The target is a bacterial pentapeptide repeat-containing protein.

Target sequence: MDQADFLDDPIFHHLRNNNVEKFSQEMMRRGKVVLEGANFRGVDFQAFPLDTLFLKACYLRDANLRGCDIRHWDLEGSSIHHARIGGTYFPDDVEPDELMMSHTLGTRIRARLNHRVVVGATRKKPAEGA

Starting binder sequence: SAEDRLRRILREEYGFDEDEADRLVEIFKRILRDVGDEEEAVRKERMVASFAKKRGLSAAEMEDRFPDD

Structure prediction before any mutation:
């Protein structure tokens, strides 16, 4: 747990240190950044430009996500326990009860296991089974 | 006791077998230990039980949904 929570990436450190200026400079240089499995407990995302930052399976307990658009994030395996989520735009593949369970009780979100192919070939996800 | 009542509800109302109900009770004790309001604890217990039943999750699968502290 502890060592898996640490990333050796400047973007991770700028987010955790609330350094919007260095974050923005680094994002301008790199463009798209993906961070996976990182501990963002208590991090304030509200002031950061998030459109080219992609999080996957991150620990977001107590984070401030108010008004943030995170529809492009991959919340599978993430926890949002006690996060501020007023006005947050969540990915469409996460069911409301998964969000409620995670917010209230700290459960890990499972988006991929909740999807079923129910209407033929109108929509497909490669990892989804029926 | 409150635990005995919860075991009965899990078995009789939600249809968990004895071993599953015992495991769910231990999960509830861990996640609700700081809840001092009995009505709030019962509400959260039913929330977990209903979620697990609706999605067909075993107690082991529910336990895996909770991160280690």
């Amino acid at each position: 747990m502890d060592q898996a929570d640490f990333l050796d990436d400047p973007i991770f450190h700028h987010l955790r240190n609330n350094n919007v200026e260095k974050f923005s400079q680094e994002m301008m240089r790199r463009g798209k950044v993906v961070l996976e499995g990182a501990n963002f407990r208590g991090v304030d995302f509200q002031a950061f430009p998030l459109d080219t930052l992609f999080l996957k399976a991150c620990y977001l307990r107590d984070a401030n996500l108010r008004g943030c658009d995170i529809r492009h994030w991959d919340l599978e395996g993430s926890s949002i326990h006690h996060a501020r989520i007023g006005g947050t735009y969540f990915p469409d593949d996460v069911e409301p009860d998964e969000l409620m369970m995670s917010h209230t009780l700290g459960t890990r979100i499972r988006a991929r296991l909740n999807h079923r192919v129910v209407v033929g070939a109108t929509r497909k996800k490669p990892a989804e089974g029926a | 006791s409150a635990e005995d009542r919860l075991r009965r509800i899990l078995r009789e109302e939600y249809g968990f077998d004895e071993d599953e109900a015992d495991r769910l009770v231990e999960i509830f004790k861990r996640i609700l230990r700081d809840v001092g309001d009995e009505e709030e604890a019962v509400r959260k217990e039913r929330m977990v039980a209903s979620f697990a039943k609706k999605r067909g999750l075993s107690a082991a699968e529910m336990e895996d949904r909770f991160p280690d502290d």

Every structure and outcome here is a computer prediction of binding, with nothing measured at the bench.

## Step 1: Positions 51 and 66

We begin with Phe51Thr + Phe66Asn in the binder, which scores far below the starting design. Originally, Phe51 in helix 3 rests against the target's Asp97, Glu98 and Met101, while Phe66 in the tail loop covers its Leu105 and Thr107. The variant cannot be placed reliably. Small polar side chains probably leave those surfaces uncovered, though we cannot divide the blame between them.

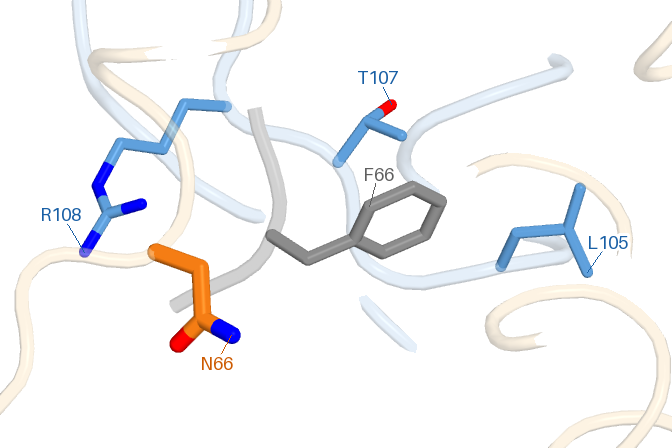
Phe66Asn on the earlier pose near the target's Leu105, Thr107 and Arg108, with the old side chain gray, the new one orange and target residues blue. The close-ups each come from a single predicted structure, whose polar contacts are dashed; only those that persist from model to model count as bonds in the text.

## Step 2: Helix 4 and the tail

Met62Gln + Asp64Glu + Arg65Gln + Asp68Leu gives a large predicted loss, with no dependable pose. In the starting design, Arg65 forms a salt bridge with the target's Glu98, lies against its Thr107 and Arg110, and hydrogen-bonds backbone to backbone with its Arg108. Neutral glutamine cannot supply that salt bridge, which is one possible cause among these swaps.

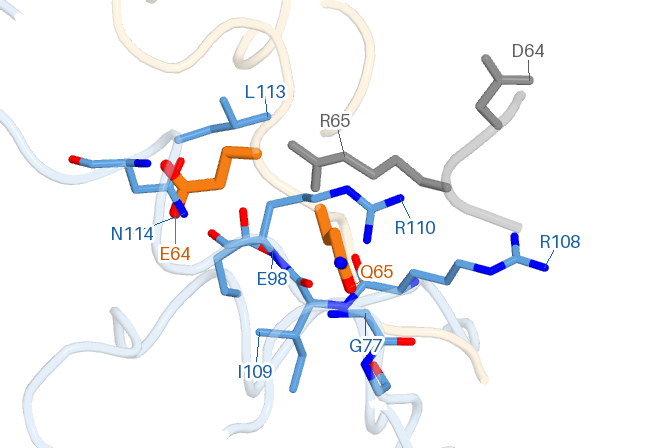
Arg65Gln + Asp64Glu on the earlier pose, near the target's Glu98, Arg108 and Arg110.

## Step 3: Positions 23 and 55

Arg23Gln + Arg55Lys scores above the starting design. Position 23 stays off the interface. In helix 3, Lys55 keeps arginine's salt bridges to the target's Asp97 and Glu98 and also reaches its Glu95. A flexible, positive side chain suits this acidic patch and may explain the gain. We carry both swaps forward.

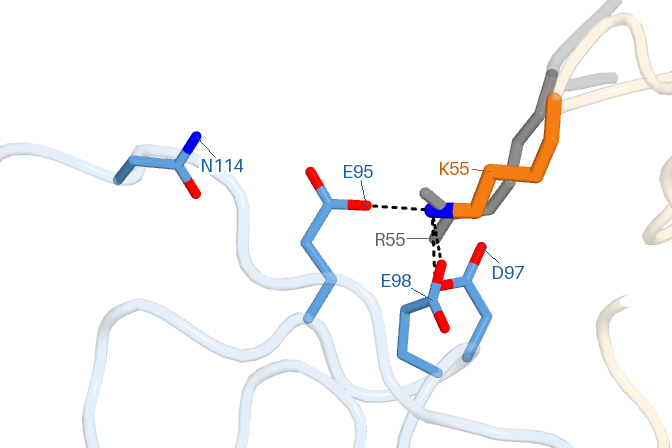
Arg55Lys with the target's Glu95, Asp97 and Glu98.

## Step 4: Helix 3 and the tail

Lys44Met + Lys55Ile + Phe66Leu + Pro67Met is strongly disfavored by the calculation. Ile55 gives up the salt bridges, and Leu66 loses the ring's packing on the target's Leu105 and Thr107. Met44 does settle against the target's Thr104 and Leu105, and Met67 reaches its Tyr59 and Ser79, but this added packing apparently cannot compensate.

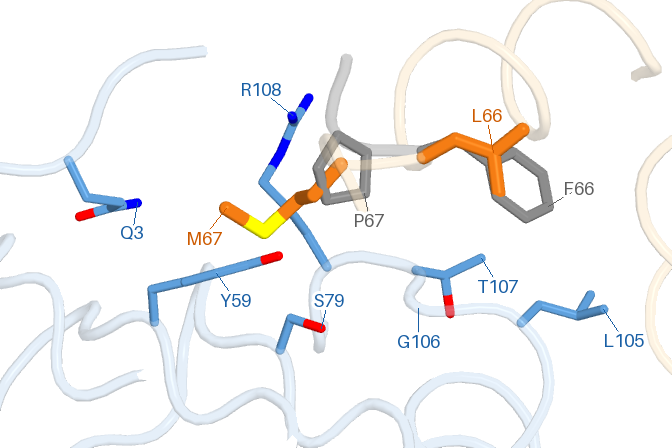
Pro67Met + Phe66Leu with the target's Tyr59, Ser79, Leu105, Thr107 and Arg108.

## Step 5: Positions 65 and 66

With Arg65Trp + Phe66Tyr, the binder scores far below the best design so far and has no convincing placement. Tryptophan removes the charge that paired with the target's Glu98, and tyrosine adds a hydroxyl to the ring lying on its Leu105 and Thr107. Either could be responsible.

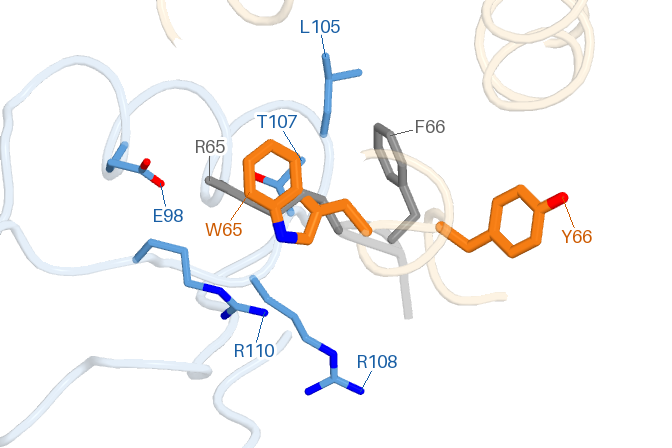
Arg65Trp + Phe66Tyr on the earlier pose, with the target's Glu98, Leu105 and Thr107.

## Step 6: Positions 47 and 65

Met47Trp + Arg65Asn brings a large predicted loss, and the pose is uncertain. Met47, in helix 3, sits against the target's Met101 and Thr104, where a bulky, rigid ring may not fit. Asparagine at 65 is short and has no charge to offer the target's Glu98.

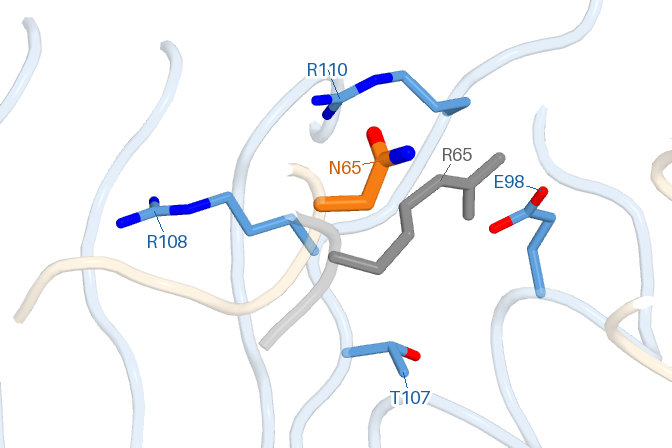
Arg65Asn on the earlier pose, with the target's Glu98, Thr107, Arg108 and Arg110.

## Step 7: Helices 2 and 3 and the tail

Glu26Val + Val42Ile + Arg43Lys + Asp68Asn is favored by the calculation. Positions 26, 42 and 43 make no lasting contact with the target before or after, and Asn68 only grazes its Arg108. The contacts do not explain this gain. All four swaps join the best design so far.

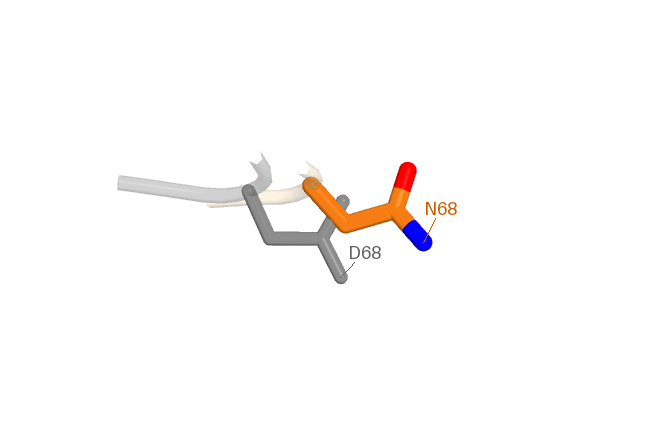
Asp68Asn, with no target residue near enough to be drawn.

## Step 8: Positions 44 and 65

Lys44Tyr + Arg65Tyr scores below the best design so far. The binder shifts, and Tyr44 touches the target's Thr104 as well as Leu105. Tyr65 keeps arginine's packing and backbone bond, but meets the target's Glu98 with a hydrogen bond in place of a salt bridge. That may be a poorer match for an acidic partner.

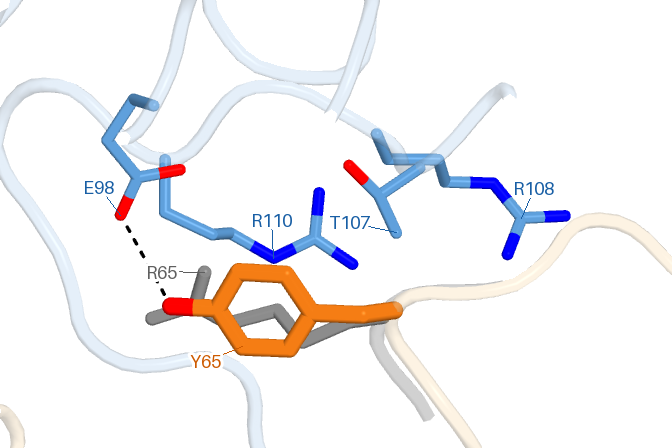
Arg65Tyr with the target's Glu98, Thr107, Arg108 and Arg110, the old binder overlaid on the new pose.

## Step 9: Positions 7 and 34

Arg7Lys + Asp34Glu yields a predicted gain. Position 7 remains away from the target. In helix 2, Asp34 had no stable partner, whereas Glu34 forms a salt bridge with the target's Arg61 and leans on its His81. One extra methylene plausibly brings the same charge within reach. Elsewhere, the binder's Ile31 now meets the target's Leu105, while Lys55 lets go of its Glu98 and Met47 of its Met100. Both swaps are kept.

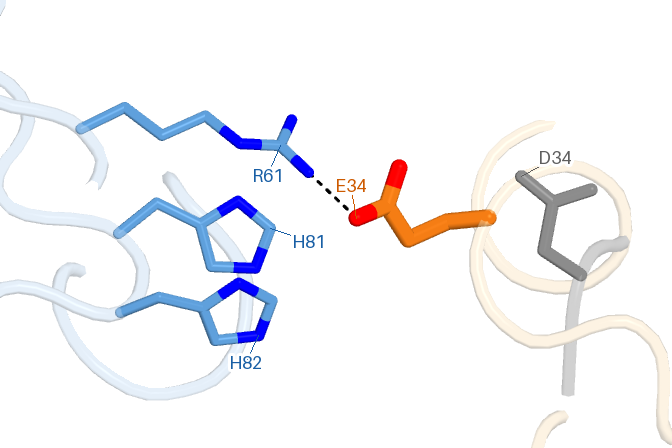
Asp34Glu with the target's Arg61, His81 and His82.

## Step 10: Positions 48 and 65 to 67

The calculation strongly disfavors Val48Ile + Arg65Met + Phe66Met + Pro67Val. Met65 keeps the backbone bond to the target's Arg108 but loses the salt bridge to its Glu98, and Met66 no longer covers its Leu105 and Thr107. Ile48 packs on that Leu105, and Val67 adds the target's Met1, Tyr59 and Ser79. As in step 4, new hydrophobic contacts seem a poor exchange for a charge pair and a ring.

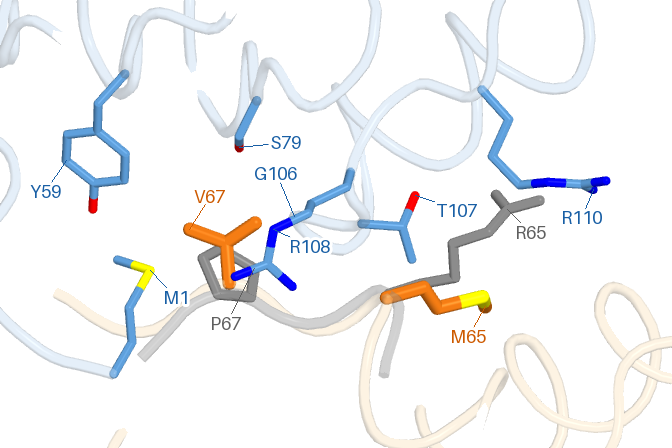
Arg65Met + Pro67Val with the target's Tyr59, Ser79, Thr107, Arg108 and Arg110.

## Step 11: Positions 55 and 65

Lys55Tyr + Arg65Glu scores far below the best design so far. The binder moves, and Tyr55 trades its salt bridge with the target's Asp97 for a hydrogen bond and broad packing that extends to Leu113, Arg116 and Val117. Glu65 gains a salt bridge with the target's Arg110, but puts negative charge beside its Glu98. The result suggests that matching Glu98 matters more than matching Arg110, although the other swap and the shift cloud the comparison.

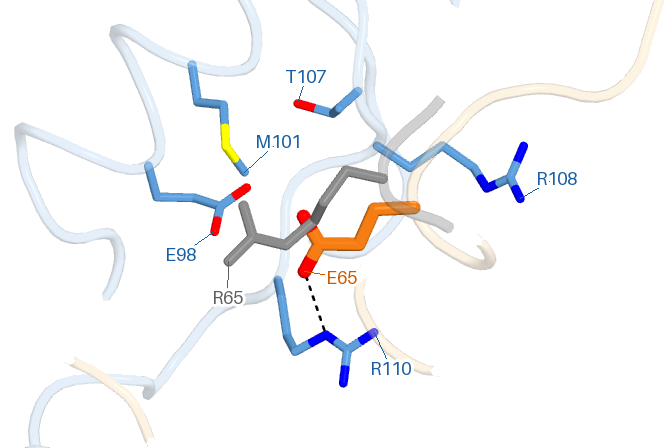
Arg65Glu with the target's Glu98, Thr107, Arg108 and Arg110.

## Step 12: Positions 7, 31, 43 and 68

For Lys7Arg + Ile31Val + Lys43Ala + Asn68Asp, we see a large predicted loss. Positions 7 and 43 remain off the interface, and 68 stays marginal. The clearest change is that the shorter Val31 no longer reaches the target's Leu105. That may contribute, but earlier designs managed without this contact, so the size of the loss is unexplained.

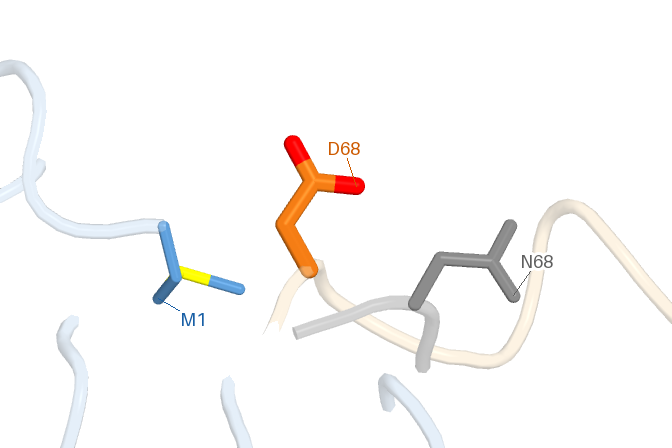
Asn68Asp with the target's Met1.

## Step 13: Positions 34, 51, 55 and 67

Glu34Lys + Phe51Ile + Lys55Glu + Pro67Leu is heavily disfavored by the calculation, which finds no trustworthy pose. The charge reversals would set Lys34 against the target's Arg61 and Glu55 against its Asp97, likely turning attraction into repulsion. The binder also loses its ring at 51 and the proline that rested on the target's Arg108.

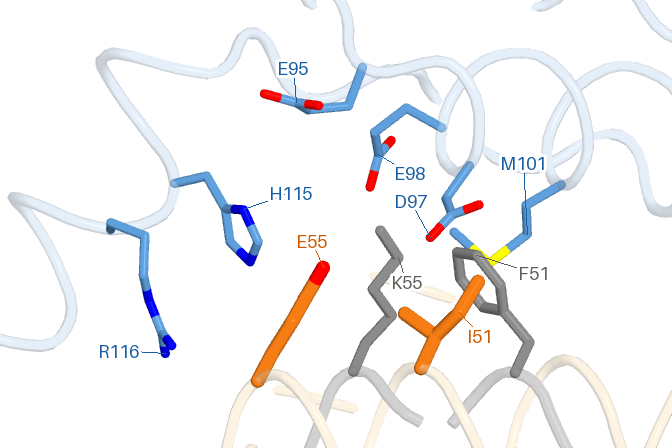
Lys55Glu + Phe51Ile with the target's Glu95, Asp97, Glu98 and Met101.

## Step 14: Positions 65 and 68

Arg65Ala + Asn68His scores below the best design so far. His68, like asparagine, only brushes the target. Ala65 retains the backbone bond to the target's Arg108 and contact with Thr107, but loses its Glu98 and Arg110. With so little changing at 68, the missing arginine side chain is the likelier cause.

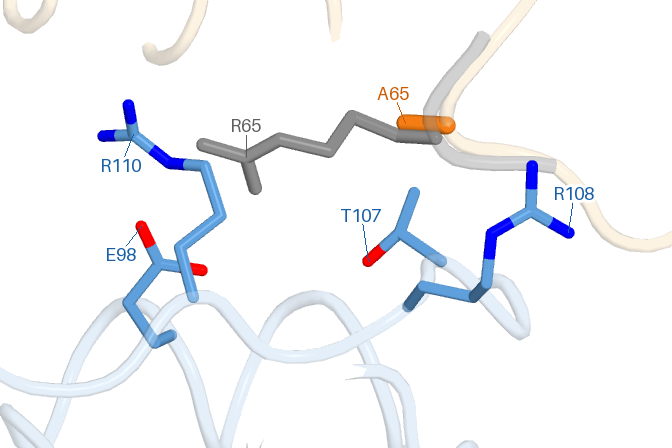
Arg65Ala with the target's Glu98, Thr107, Arg108 and Arg110.

## Step 15: Helices 2 and 3

Ile31Leu + Val48Ala + Phe51Asn + Lys54Asn produces a large predicted loss and no reliable placement. The first two swaps reshape or shrink side chains near the target's Leu105. The others remove the ring over its Met101 and the charge with which Lys54 paired with its Asp97. Helix 3 probably loses too much of its hold.

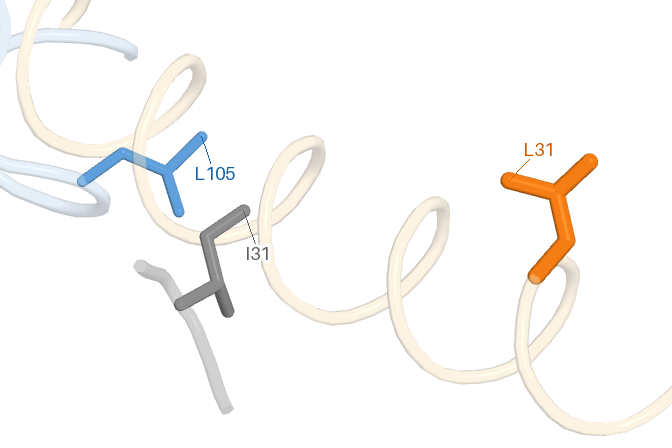
Ile31Leu on the earlier pose, beside the target's Leu105.

## Step 16: Helices 3 and 4

Met47Gln + Phe51Asn + Lys55Glu + Asp64Leu scores far below the best design so far, again without a credible pose. Polar side chains replace those packing on the target's Thr104 and Met101, and Glu55 would face its acidic Asp97. Asp64 bonded to the target's Arg108 through its backbone, so leucine's effect there is harder to judge.

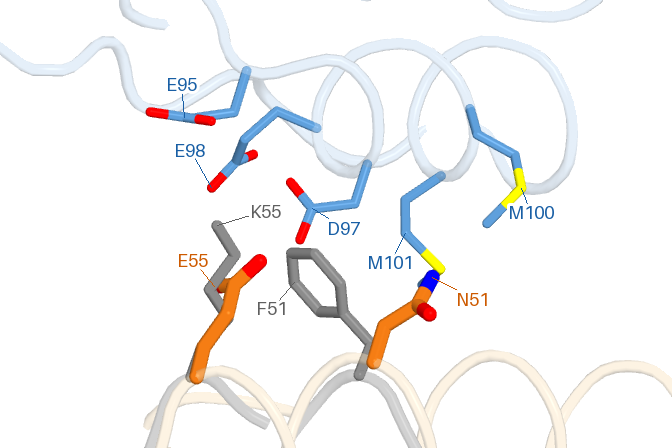
Phe51Asn + Lys55Glu on the earlier pose, with the target's Glu95, Asp97, Glu98 and Met101.

## What the target wants

The best design overall comes from step 9 and includes the swaps from steps 3 and 7. It scores far above the start, with a confidently predicted interface.

Final binder sequence: SAEDRLKRILREEYGFDEDEADQLVVIFKRILREVGDEEEAIKKERMVASFAKKKGLSAAEMEDRFPND

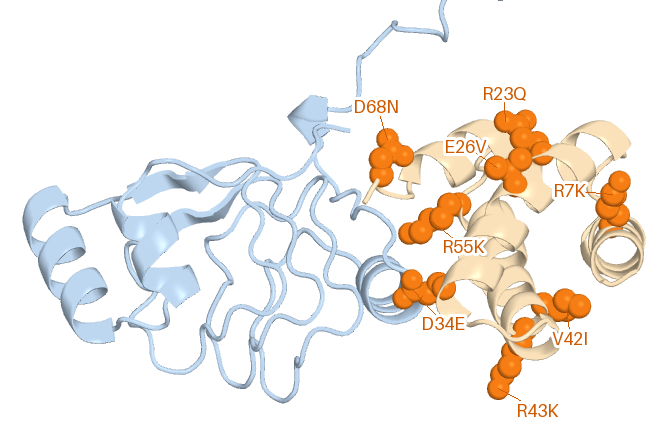
The final complex, with the target pale blue, the binder pale orange and side chains that differ from the start as orange spheres.

The predictions favor positive side chains facing the target's acidic patch: lysines at binder positions 54 and 55 for Asp97, and arginine at 65 for Glu98. Every variant replacing Arg65 scores lower, despite the like charge of the target's nearby Arg110. At binder position 34, they favor glutamate, which is long enough to reach the target's Arg61.

For packing, the predictions favor Phe51 over the target's Met101 and Phe66 over its Leu105 and Thr107, supported by the binder's Ile31, Lys44 and Met47. Binder residues 64 to 66 hold the target's Arg108 through backbone hydrogen bonds, Pro67 rests against it, and Asp69 bonds to the target's Tyr59.

Avoid reversing the paired charges, replacing either phenylalanine with something smaller, or giving up salt bridges for extra packing. Because every swap came with others, these preferences remain inferences from the predicted patterns.